# Fitting a minibinder to a mixed surface on ribonuclease VapC

This site on ribonuclease VapC from Alphaproteobacteria posed a familiar chemical problem: nonpolar side chains lay among arginines and aspartates. A binder had to cover the greasy surface without stranding the neighboring charges away from water.

Target sequence: MFSLDATTVVDFLRRPSPELVQRMAAAQRAGDLVICAVVLFELSYGAARKAHPTHLDRLNDFLDGGVTVLELDTADAWAAGQIRAELERNGQGIGPFDTLIAGQAKRRGLTLVTSNIREFARVPGLALEDWRA

Starting 80-residue minibinder: MSYLEVMRELLREYRETGKPFVMQLALAIALQSKEEYRERGERLPEENREVIREIIEEGREDGRLSRGYRELLREVERAG

All structures and binding verdicts here were computed, not measured. Each variant was compared with the parent sequence, meaning the best design up to that point, and its replacements were kept only where stated.

## 1. Binder positions 3 and 32

The call for tyrosine 3 to proline with glutamine 32 to tyrosine was that predicted binding fell sharply. Binder Tyr3 had rested against target Pro18, and binder Gln32 against target Arg15 and Pro16. The variant could not be placed reliably. Proline may have disturbed the first helix, but neither replacement was isolated.

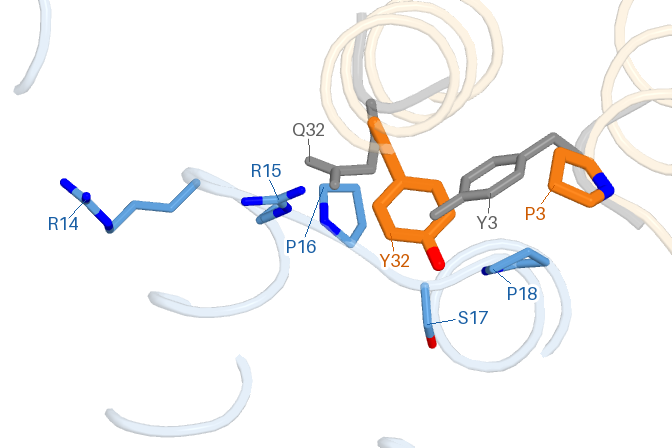
Tyrosine 3 to proline and glutamine 32 to tyrosine near target Arg15, Pro16 and Pro18, with old side chains gray, new ones orange and target residues blue. Here and below, any dashes link polar atoms that lie close in one sampled model; only those that persist from model to model count as bonds in the text.

## 2. Binder position 39

Glutamate 39 to alanine shifted predicted binding unfavorably. Alanine could not maintain the salt bridge to target Arg15, and another, from binder Glu75 to target Arg58, also vanished. Charge pairing seemed to matter in this parent sequence.

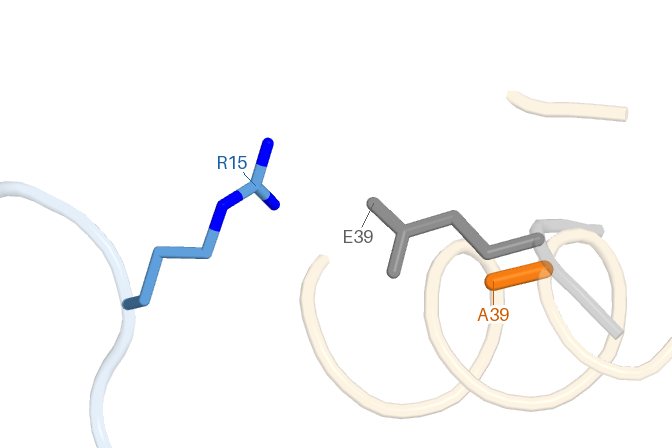
Glutamate 39 to alanine beside target Arg15.

## 3. Binder positions 13 and 24

Introducing glutamate 13 to glutamine and glutamine 24 to isoleucine lowered predicted binding. Binder residue 13 lost its salt bridge to target Arg29, while residue 24 left target Phe12 and only grazed target Asp61. Either loss could have been responsible.

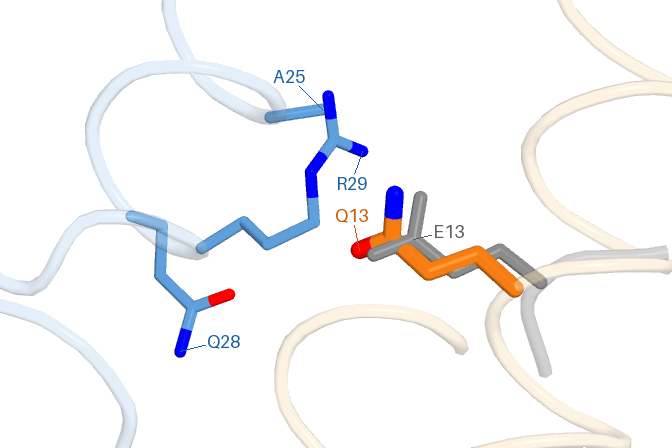
Glutamate 13 to glutamine near target Ala25, Gln28 and Arg29.

## 4. Binder positions 69 and 75

Tyrosine 69 to leucine with glutamate 75 to tyrosine was favorable for predicted binding, and both were kept. Binder Leu69 preserved the backbone hydrogen bond and packing with target Asp61, while binder Tyr75 gave up the salt bridge to target Arg58. The benefit may have been indirect, since binder Gln24 gained hydrogen bonds to the backbone of target Arg58 and Phe62.

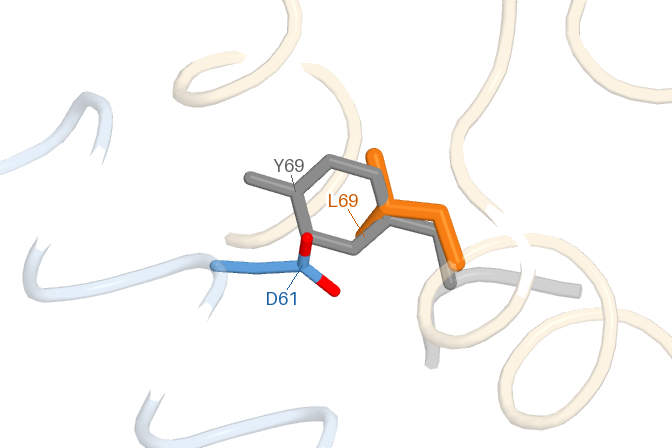
Tyrosine 69 to leucine beside target Asp61.

## 5. Binder positions 28 and 32

With alanine 28 to tryptophan and glutamine 32 to phenylalanine, predicted binding was on par with the parent sequence. Binder Trp28 reached beyond target Phe12 to Arg15, Pro16 and Val21, and binder Phe32 lay along target Pro16 to Pro18. However, the binder shifted and its Met1 and Val6 lost their contacts, perhaps cancelling any gain.

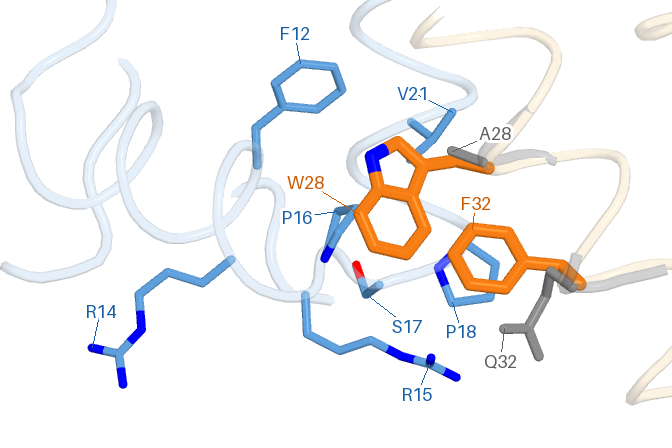
Alanine 28 to tryptophan and glutamine 32 to phenylalanine near target Phe12 and Pro16, with the old binder laid onto the new pose.

## 6. Binder position 32

For glutamine 32 to phenylalanine alone, predicted binding was far down. Glutamine had fitted against target Arg15 and Pro16, whereas this variant had no trustworthy placement. The ring was apparently tolerated only with binder Trp28 and the accompanying shift.

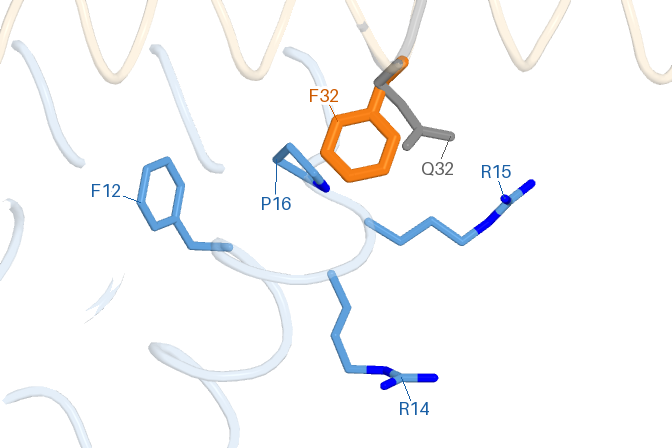
Glutamine 32 to phenylalanine near target Arg15 and Pro16, with the variant laid onto the earlier pose.

## 7. Binder position 39

Glutamate 39 to glutamine moved predicted binding strongly in the wrong direction. Glutamine has nearly the same shape but no charge to pair with target Arg15, and the docking became uncertain. The contacts did not explain why it fared worse than alanine had.

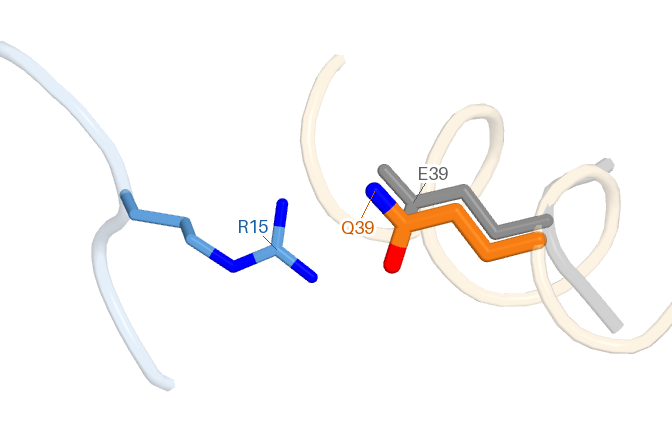
Glutamate 39 to glutamine beside target Arg15, with the variant laid onto the earlier pose.

## 8. Binder positions 21 and 71

Introducing phenylalanine 21 to methionine and glutamate 71 to aspartate greatly lowered predicted binding, leaving no dependable model of the complex. Binder Phe21 had covered target Gln28, Leu33, Phe62, Gly65 and Gly66, while binder Glu71 had sat near the like charge of target Asp57. Losing the broad ring was the likelier cause, though this pair could not establish that.

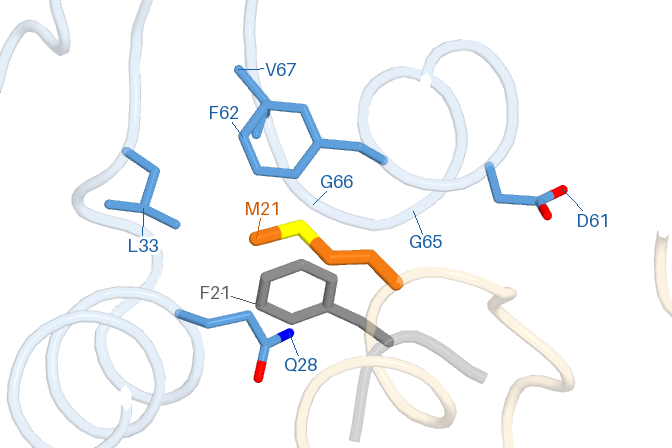
Phenylalanine 21 to methionine among target Gln28, Leu33, Phe62 and Gly65.

## 9. Binder positions 28 and 66

Alanine 28 to tyrosine with serine 66 to threonine was highly unfavorable for predicted binding. Binder Tyr28 added contact with target Pro16, and binder Thr66 retained the hydrogen bond to target Asp61. Yet binder Gln24 lost its hydrogen bonds to the target backbone, which may have outweighed the added packing.

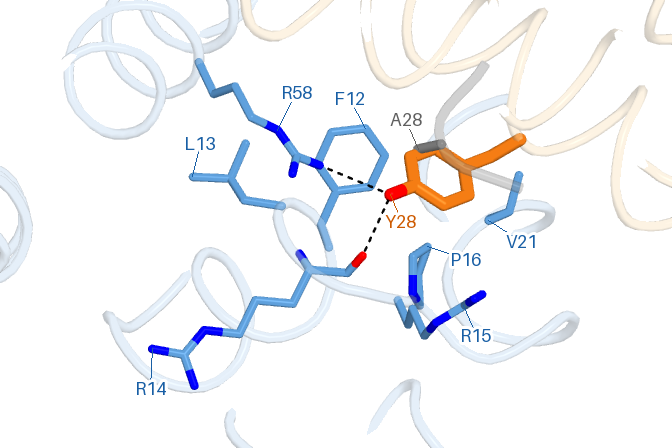
Alanine 28 to tyrosine near target Phe12, Arg15 and Pro16.

## 10. Binder position 25

The leucine 25 to methionine variant was predicted to bind more strongly and became the parent sequence. Like leucine, methionine touched target Phe12, Val21, Met24 and Ala25. Its flexible chain perhaps let neighbors settle, because binder Phe21 now also reached target Phe12 and Met24.

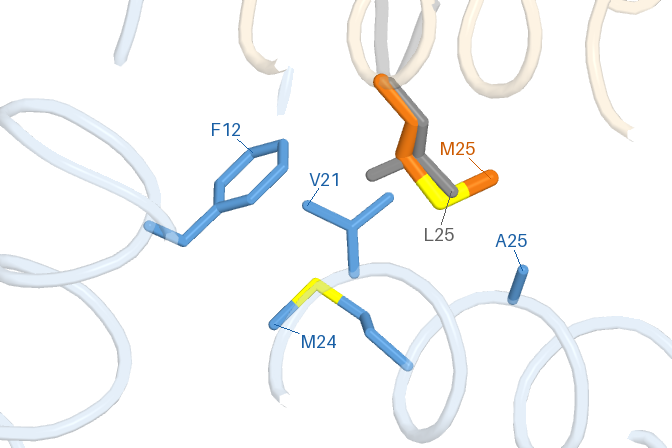
Leucine 25 to methionine against target Phe12, Val21, Met24 and Ala25.

## 11. Binder position 21

For phenylalanine 21 to lysine, predicted binding was down. Lysine formed hydrogen bonds to the backbone of target Asp61, Phe62 and Gly65, but abandoned target Phe12 and Met24. Polar bonds apparently could not repay the lost nonpolar burial.

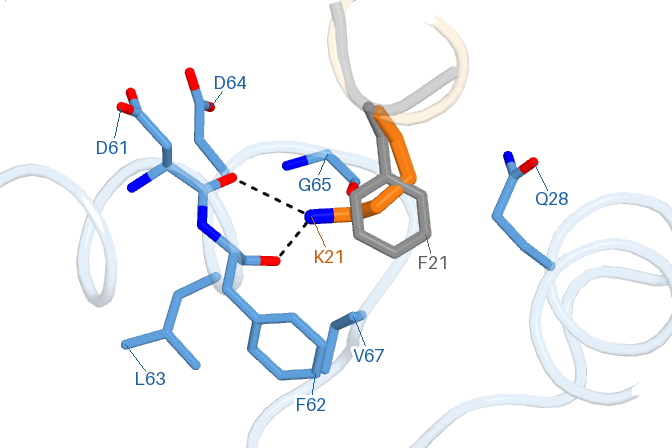
Phenylalanine 21 to lysine near target Gln28, Asp61, Phe62 and Gly65.

## 12. Binder position 28

Alanine 28 to leucine shifted predicted binding favorably and was carried forward. Alanine had only brushed target Phe12 and Pro16, whereas leucine nestled against target Phe12, Leu13 and Arg58. A medium-sized aliphatic side chain probably filled space that a methyl group left empty.

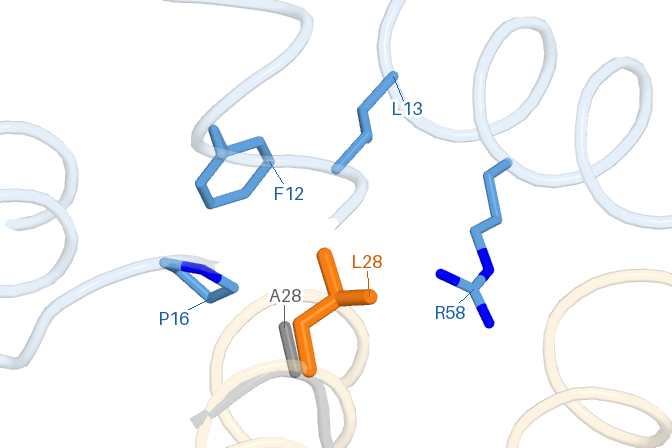
Alanine 28 to leucine near target Phe12, Leu13 and Arg58.

## 13. Binder position 21

Introducing phenylalanine 21 to histidine cut predicted binding steeply. Histidine still met target Gln28 and Gly65 but lost target Phe12, Met24 and Phe62. Aromatic character alone seemed insufficient when the ring was smaller and more polar.

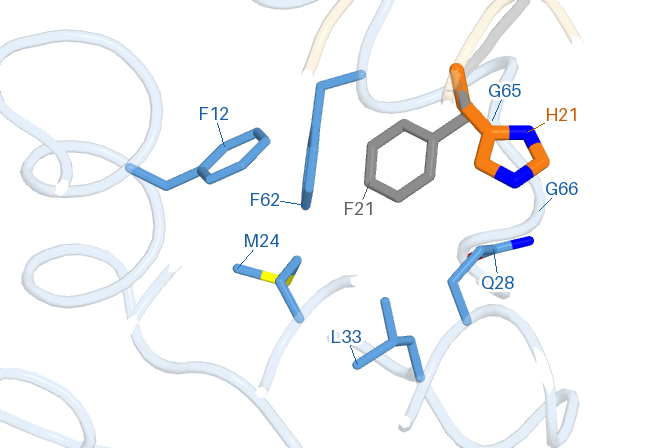
Phenylalanine 21 to histidine among target Phe12, Met24, Gln28 and Phe62.

## 14. Binder positions 1 and 24

Methionine 1 to proline with glutamine 24 to methionine was favorable for predicted binding, and both entered the parent sequence. Binder Pro1 extended contact from target Gln22 to Pro18 and Glu19. Binder Met24 exchanged glutamine's hydrogen bonds for packing against target Arg58, Asp61 and Phe62. Closer nonpolar fit at either place could explain the gain, despite some contacts lost along the second helix.

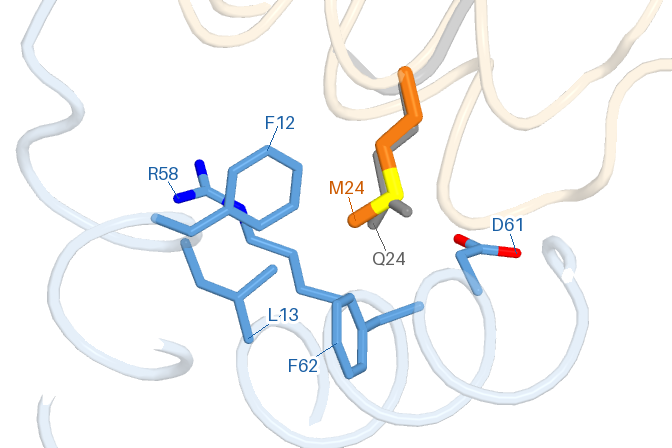
Glutamine 24 to methionine near target Arg58, Asp61 and Phe62.

## 15. Binder positions 1 and 28

The variant reverting proline 1 to methionine and leucine 28 to alanine was predicted to bind far more weakly. Binder residue 1 withdrew from target Pro18 and Glu19, residue 28 lost target Leu13, and binder Phe21 lost target Phe12. This agreed with leucine's earlier benefit but did not isolate proline's share.

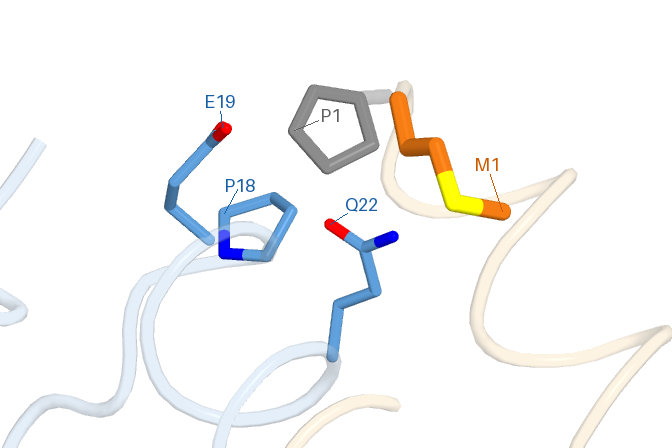
Proline 1 to methionine near target Pro18, Glu19 and Gln22.

## 16. Binder positions 3 and 13

Tyrosine 3 to phenylalanine with glutamate 13 to phenylalanine sent predicted binding far down. Binder Tyr3 had contacted target Pro18 and binder Glu13 had paired with target Arg29, but the variant found no convincing orientation. Losing that charge pair was a plausible cause, though never tested alone.

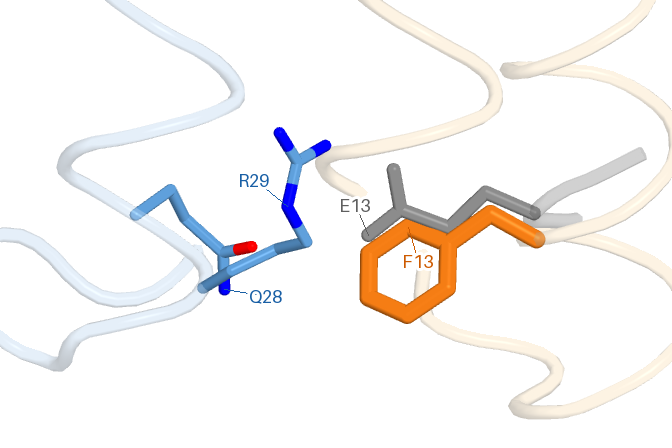
Glutamate 13 to phenylalanine near target Gln28 and Arg29, with the variant laid onto the earlier pose.

## 17. Binder position 71

Glutamate 71 to aspartate left predicted binding about where it was. Both acids sat close to target Asp57, so any repulsion presumably persisted. Although the parent sequence had since changed, this pointed to the loss of binder Phe21 as the problem in variant 8.

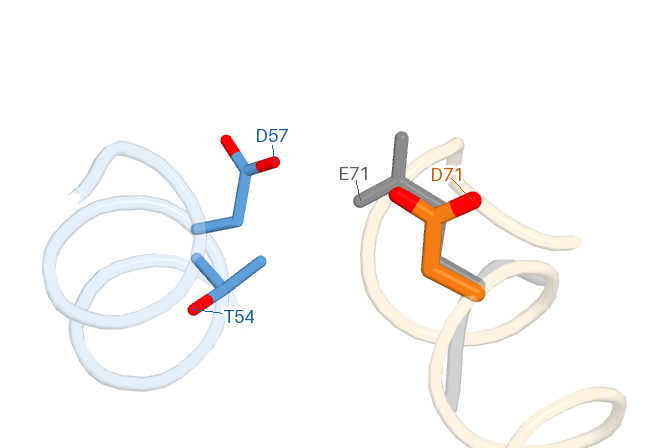
Glutamate 71 to aspartate near target Thr54 and Asp57.

## 18. Binder position 2

Introducing serine 2 to threonine left predicted binding intact. Both residues merely skimmed target Pro18, so the extra methyl group probably had little to bury. Binder Glu71 moved away from target Asp57 without evident benefit.

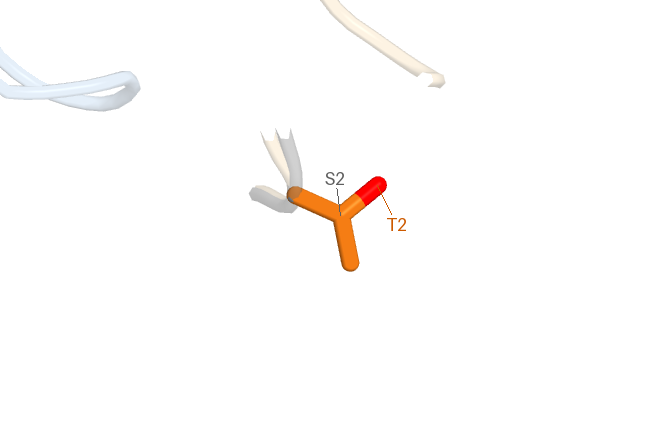
Serine 2 to threonine, with no target residue close enough to be drawn.

## 19. Binder positions 24 and 39

Methionine 24 to leucine with glutamate 39 to tryptophan was roughly neutral for predicted binding. Binder Leu24 held target Asp61 and Phe62 but lost Arg58, and binder Trp39 made no lasting contact. The contacts did not explain why losing the salt bridge to target Arg15 was tolerated this time; the improved core may have depended on it less.

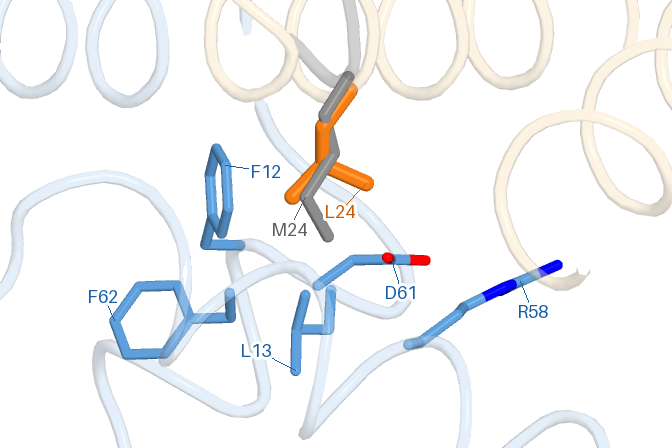
Methionine 24 to leucine near target Arg58, Asp61 and Phe62.

## The final design and what the target favored

The best design was variant 14, predicted to bind far better than the start. It carried Pro1, Met24, Met25, Leu28, Leu69 and Tyr75.

Final sequence: PSYLEVMRELLREYRETGKPFVMMMALLIALQSKEEYRERGERLPEENREVIREIIEEGREDGRLSRGLRELLRYVERAG

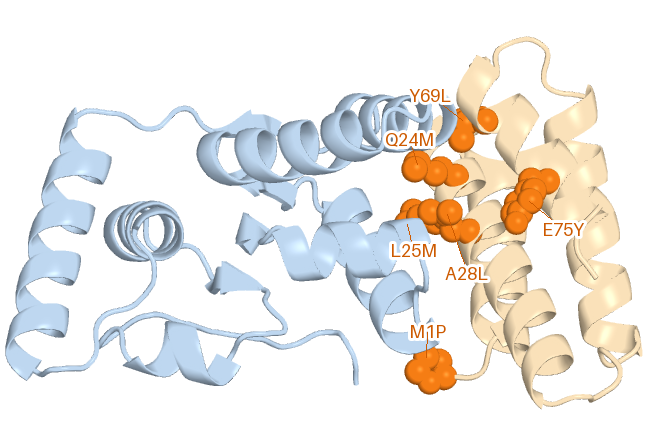
The final complex, with the target pale blue, the binder pale orange and side chains that differ from the start shown as orange spheres.

The predictions favored a nonpolar second helix over target Phe12, Leu13, Met24 and Phe62. That meant phenylalanine at binder position 21, methionine at 25, leucine at 28, and probably methionine or leucine at 24. Binder Pro1, Tyr3, Val6 and Ile29 covered the area around target Pro18, though their individual worth was not established.

Around this core, the predictions favored keeping binder Gln32 against target Arg15 and Pro16, and probably binder Glu13 opposite target Arg29. Binder Glu39 mattered opposite target Arg15 early on, but appeared dispensable in one later pair. Binder Ser66 and the backbone of Leu69 hydrogen-bonded to target Asp61, and binder Arg67 paired with target Asp57.

The predictions argued against polar replacements, and probably methionine, at binder position 21, against alanine at 28, and against an aromatic ring at 32 without a compensating change.